# Fitting a nanobody to a helical patch on a bacterial amidase

The surface this nanobody covers is a short helical stretch and its flanking loops on an N-acetylmuramoyl-L-alanine amidase from a Caulobacteraceae bacterium. It offers a mix of charged side chains, nonpolar surface and accessible backbone. All structures and binding effects described here are computed predictions, and none has been measured.

Target sequence: MRQITHLVVHCTATPKNTTIASIRRYWKEALGWKSVGYHKIIEANGNIVQLAPDSAITNGVQGHNSTSLHVCYIGGKDEDDRTIGQRQAIAAVLLGWLQKYPKARICGHRDFAGVTKDCPRFSAEKEYGYLYLTAAGKPPQV

Starting nanobody: QVQLVESGGGLVQAEGSLRLSCLVSGDIFDLAGLGWYRQAPGKQREFVARIFANGRTKYADSVRGRFTISKDNSKKTLYLQMGSLQPEDTAVYYCRLVTLFEYWGQGTQVTVSS

Residues are numbered sequentially along each chain, without an antibody numbering scheme. At the start, the nanobody's CDR2 loop covers the target from Glu29 to Gly32, where the helix ends. CDR3 gathers around target Arg25 and also reaches Thr14, Ile23, Tyr26 and Glu29. Each design makes one substitution in the baseline, the best nanobody so far.

## The charged edge of CDR3

Changing Glu102 to Lys gives a design that ranks worse than the start. The glutamate forms a salt bridge with target Arg25. Lysine still lies against that arginine, but now positive charge meets positive charge, a likely source of the penalty. Binder Leu100 also loses its backbone hydrogen bond to Arg25, although binder Arg50 gains a salt bridge with target Glu29.

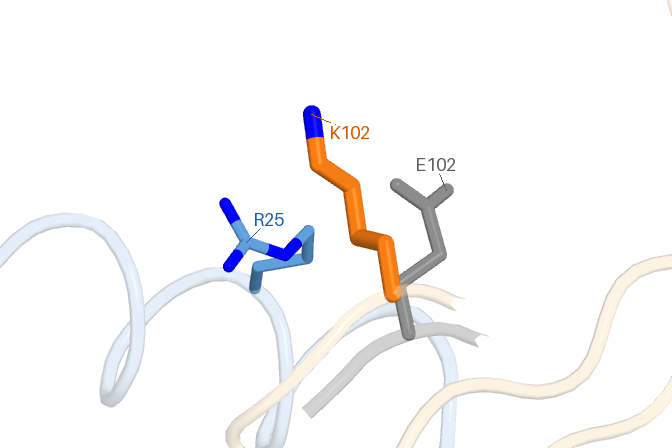
Glu102 to Lys beside target Arg25, with the old side chain in gray, the new one in orange and the target in blue. In every panel, a dashed line is a polar contact in that particular model; the text counts only contacts that most of the models share.

## CDR2 and the end of the helix

Ala53 to Ile is expected to enhance affinity, and this design becomes the baseline. Alanine makes a backbone-to-backbone hydrogen bond with target Ala30. Isoleucine keeps it and adds side-chain contact with target Tyr26 and Ala30, plausibly burying nonpolar surface that alanine cannot reach. Elsewhere, binder Arg50 gains a salt bridge with target Glu29, binder Val98 meets the same glutamate, and binder Glu102 settles against target Arg25.

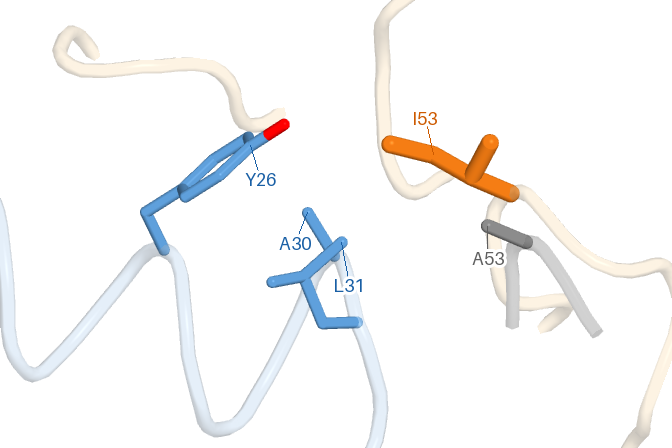
Ala53 to Ile, with target Tyr26, Ala30 and Leu31.

Next door, Phe52 to Tyr ranks about level with the baseline, so phenylalanine stays. Both rings rest on target Glu29, Ala30, Leu31 and Gly32, and the added hydroxyl finds no new partner.

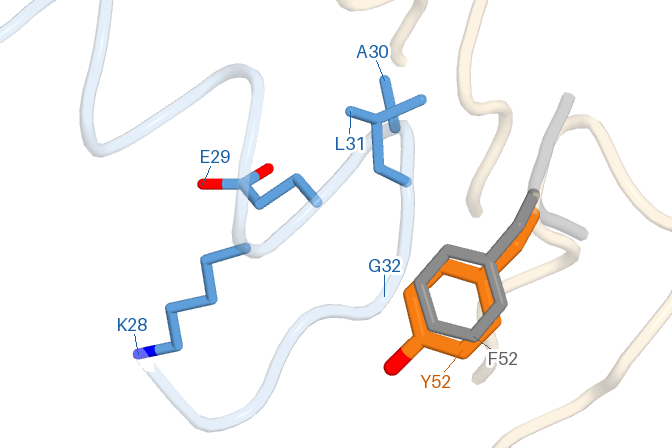
Phe52 to Tyr, with the target segment from Lys28 to Gly32.

Phe52 to Arg comes out far behind in the prediction. The design yields no reliable model of the complex, so its contacts cannot be read. A reasonable inference is that a flexible, charged side chain cannot replace a flat ring spread across the end of the helix.

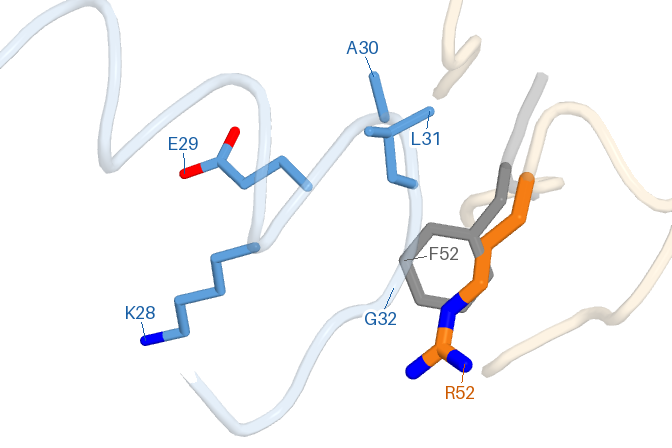
Phe52 to Arg, with target residues Lys28 to Gly32.

## CDR3 along the helix

Thr99 to Leu makes a poorer predicted binder and is dropped. Threonine only grazes target Ser22 and Tyr26, while leucine leans fully on Tyr26. However, binder Val98 loses contact with target Glu29, and binder Glu102 loses its salt bridge with target Arg25. The larger side chain may win its local contact by disturbing the rest of the loop.

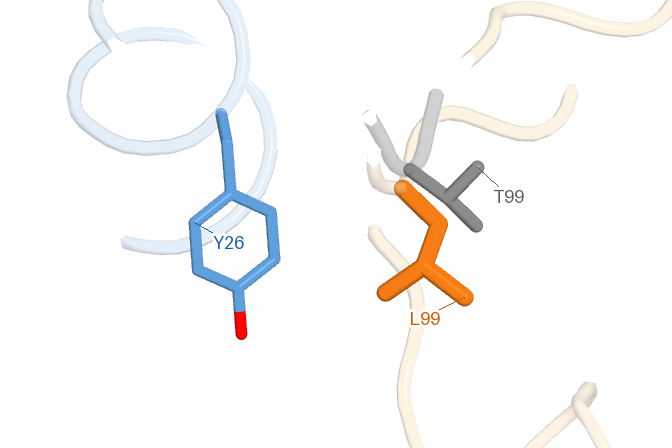
Thr99 to Leu beside target Tyr26.

With Glu102 to Val, the design ranks better and becomes the baseline, carrying Ile53 along. Valine gives up the salt bridge with target Arg25 but stays in contact with that residue, while binder Leu100 loses its contact with target Tyr26.

Why might losing a salt bridge be affordable? Charged groups must shed water to pair up, so a surface salt bridge often brings little net benefit. Valine may cover the nonpolar part of the arginine without that cost, and without the repulsion that lysine brings.

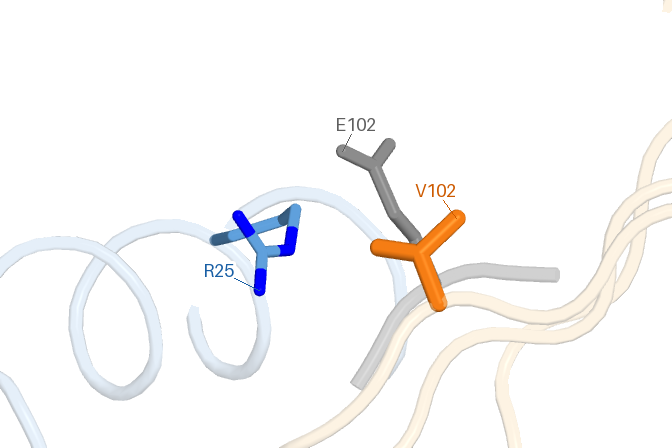
Glu102 to Val beside target Arg25.

## Where the three loops meet the helix

On this baseline, Phe52 to Tyr again leaves the ranking essentially unchanged and is not adopted. Either ring covers the target from Glu29 to Gly32, which suggests that the shared aromatic surface is what matters.

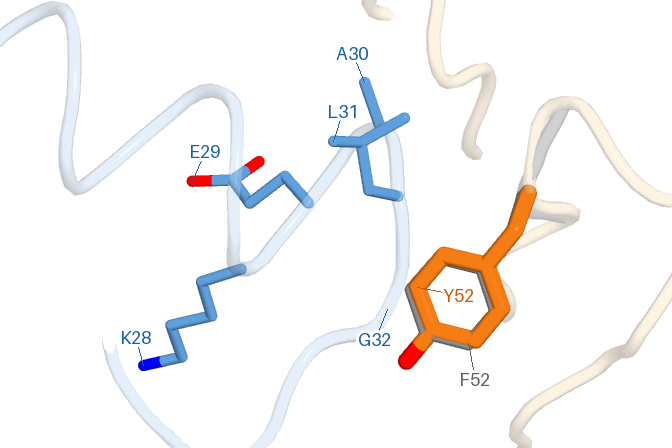
Phe52 to Tyr, shown with target Lys28, Glu29, Ala30, Leu31 and Gly32.

In the nanobody's CDR1, Leu31 to Trp is expected to leave affinity about the same, and the baseline stands. Leucine hardly reaches target Tyr26. With tryptophan, the position gains a backbone hydrogen bond to that tyrosine, but binder Ile53 loses its own contact with it. The gain and the loss may cancel.

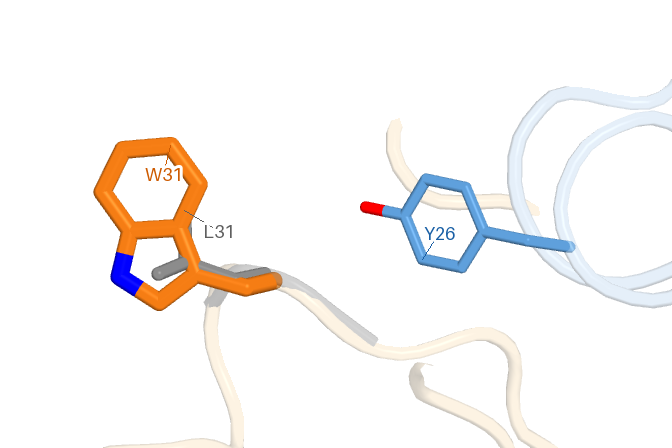
Binder Leu31 to Trp, with target Tyr26.

Val98 to Thr, in CDR3, comes out roughly even in the prediction and is not kept. Valine touches target Arg25 and Glu29. Threonine, similar in shape but polar, stays against Glu29 and hydrogen bonds to it while losing the Arg25 contact. This looks like an even trade.

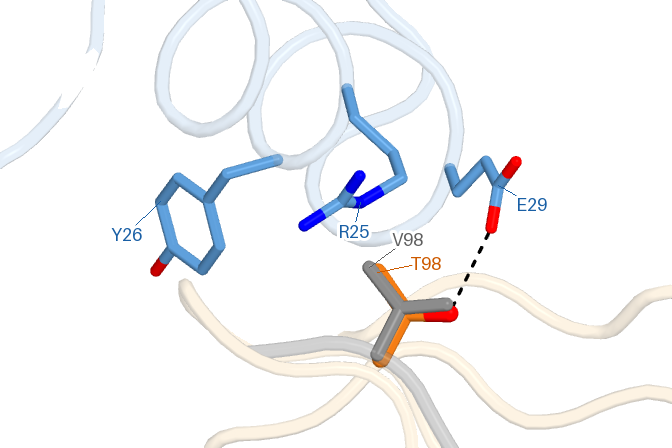
Val98 to Thr, with target Arg25, Tyr26 and Glu29.

Back in CDR1, Gly33 to Ser ranks worse than the baseline. Glycine sits at the very edge of contact with target Glu29 and Ala30, whereas serine hydrogen bonds to the Glu29 backbone and presses on Ala30. Binder Ile53 also picks up target Leu31, and binder Leu100 regains target Tyr26.

Against these gains, binder Arg50 loses its salt bridge with target Glu29, and binder Val98 parts from target Arg25 and Glu29. Even a small side chain here appears to shift how the helix sits among the loops.

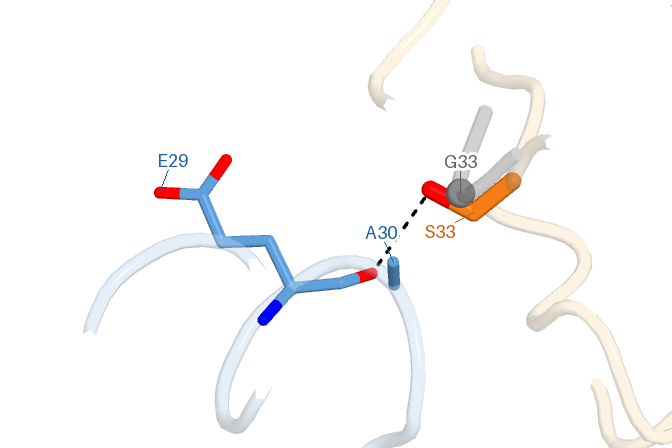
Gly33 to Ser, with target Glu29 and Ala30.

## CDR2 beside target Tyr26 and Ala30

Returning Ile53 to Ala is expected to reduce affinity, so isoleucine remains. The backbone hydrogen bond with target Ala30 survives, but the side-chain contacts with target Tyr26 and Ala30 vanish. The reversal supports the idea that this packing helps, with either glutamate or valine at binder position 102.

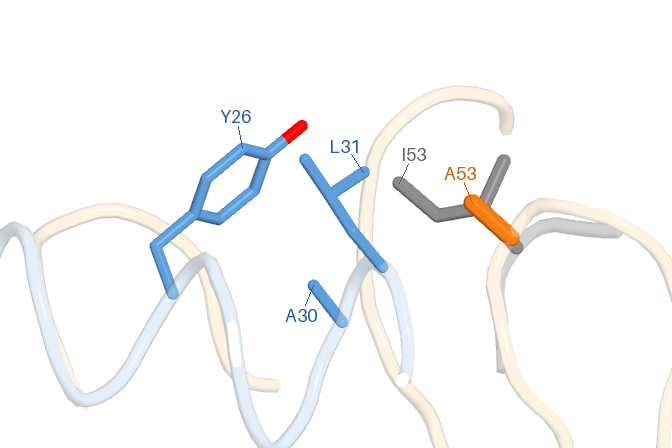
Ile53 to Ala, with target Tyr26, Ala30 and Leu31.

Ile53 to Trp comes out behind in the prediction. Tryptophan preserves the backbone hydrogen bond, but its ring lies against target Leu31 instead of Tyr26 and Ala30. With both a smaller and a larger side chain trailing isoleucine, fit seems to count for more than hydrophobic bulk.

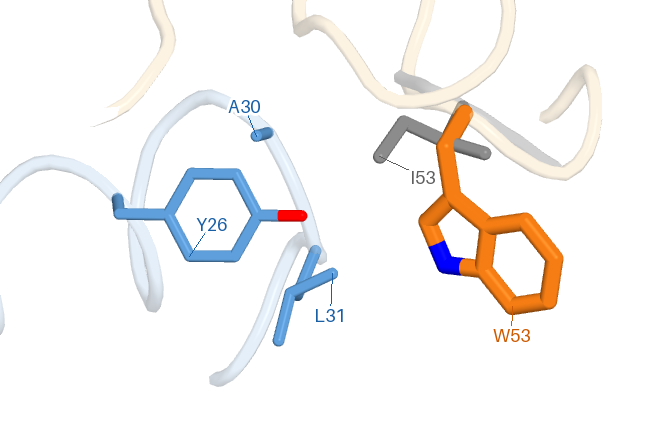
Ile53 to Trp, with target Tyr26, Ala30 and Leu31.

## The rim of the interface

Changing the nanobody's Leu31 to Asn gives a comparable predicted binder, and the baseline holds. Both side chains merely brush target Tyr26. Leucine, tryptophan and asparagine all rank alike despite their different chemistry, as one might expect at a peripheral position.

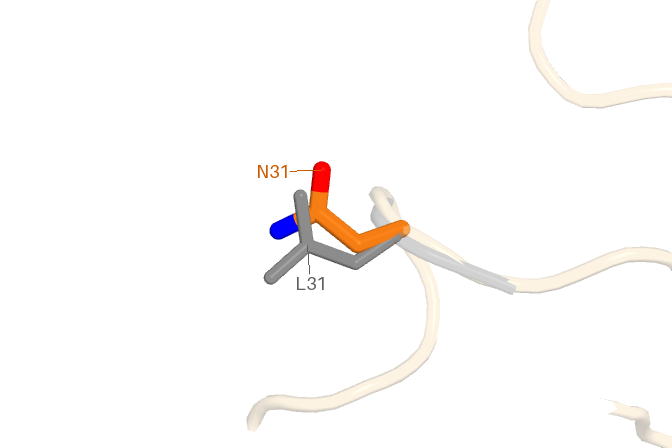
Binder Leu31 to Asn, with no target residue near enough to be drawn.

Phe101 to Gly, in CDR3, ranks about the same as the baseline and is not carried forward. With or without the ring, the position has only glancing contact with target Arg25. A large residue can sit between interface residues and still apparently add little.

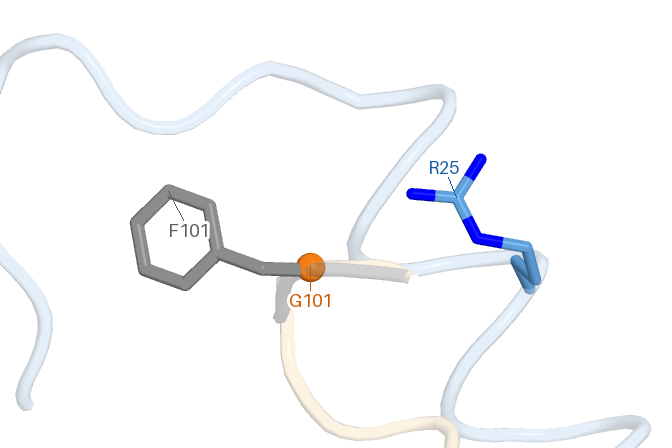
Phe101 to Gly beside target Arg25.

## CDR1 facing target Glu29 and Ala30

Gly33 to Arg makes a far poorer predicted binder. Glycine just skims target Glu29 and Ala30, and with arginine the nanobody cannot be placed on the target with confidence. The long side chain probably has no room.

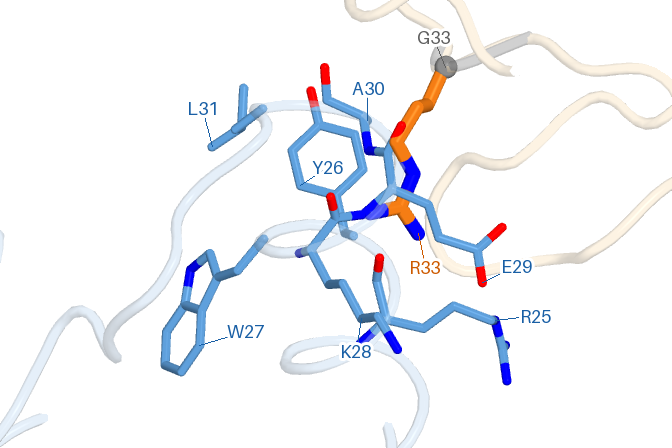
Gly33 to Arg laid onto the baseline pose, with target residues Arg25 to Leu31.

Gly33 to Asn ranks far worse as well, and leaves no trustworthy contacts to inspect. Asparagine is neutral and shorter than arginine, so positive charge alone cannot explain the pattern.

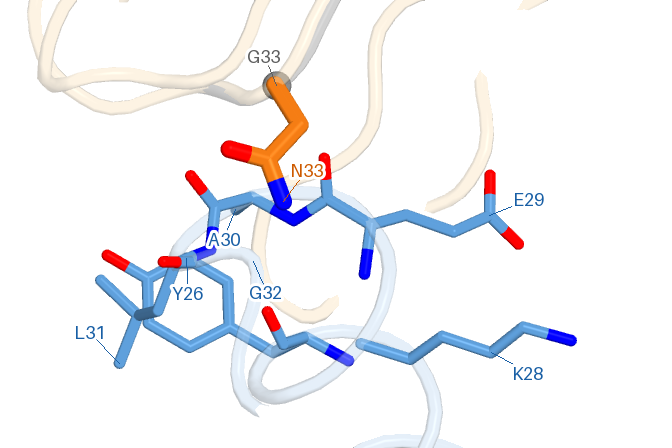
Gly33 to Asn laid onto the baseline pose, with target Tyr26 and Lys28 to Gly32.

Gly33 to Glu is expected to reduce affinity sharply, and glycine stays. Again no dependable complex emerges. Repulsion from target Glu29 could contribute, but crowding is the simpler inference: serine sets the design back, and larger side chains do so far more, whether positive, neutral or negative.

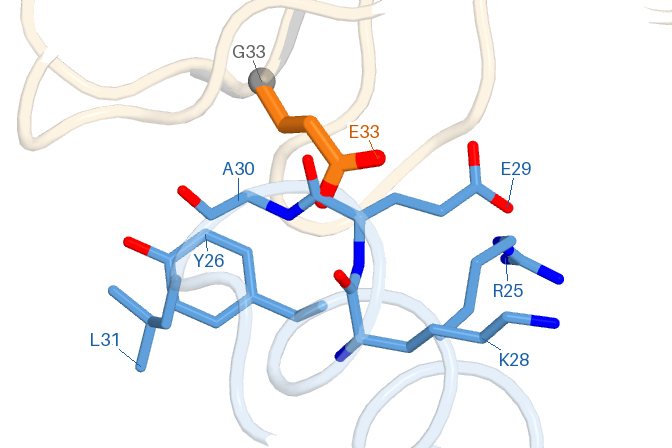
Gly33 to Glu laid onto the baseline pose, with target Arg25, Tyr26 and Lys28 to Leu31.

## The whole interface

The best design carries two substitutions, Ala53 to Ile and Glu102 to Val. It ranks far better than the start, although its interface is predicted with only moderate confidence.

Final nanobody: QVQLVESGGGLVQAEGSLRLSCLVSGDIFDLAGLGWYRQAPGKQREFVARIFINGRTKYADSVRGRFTISKDNSKKTLYLQMGSLQPEDTAVYYCRLVTLFVYWGQGTQVTVSS

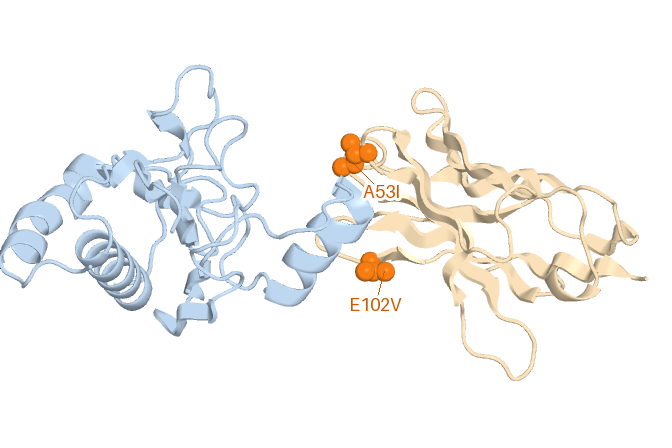
The whole final complex, with the target in pale blue, the nanobody in pale orange and the Ile53 and Val102 side chains as orange spheres.

In this model, binder Arg50 and Arg96 form salt bridges with target Glu29, though Arg96 also sits near the like-charged target Arg25. Binder Arg56 hydrogen bonds to the backbone of target Leu31 and Gly32, and binder Leu100 rests on target Thr14 and Thr18. None of these binder positions is varied, so their importance is inferred from contacts alone.

The predictions favor a binder with an aromatic ring, phenylalanine or tyrosine, at position 52 over the end of the helix, and isoleucine at 53 to reach target Tyr26 and Ala30. They favor a compact nonpolar valine at 102 against target Arg25, and accept valine or threonine at 98 beside target Glu29. Binder positions 31 and 101 tolerate the substitutions tried. The predictions weigh against arginine at 52, lysine at 102, leucine at 99, and alanine or tryptophan at 53. At binder position 33 they favor glycine over every alternative tried, most likely because it leaves the helix room to settle.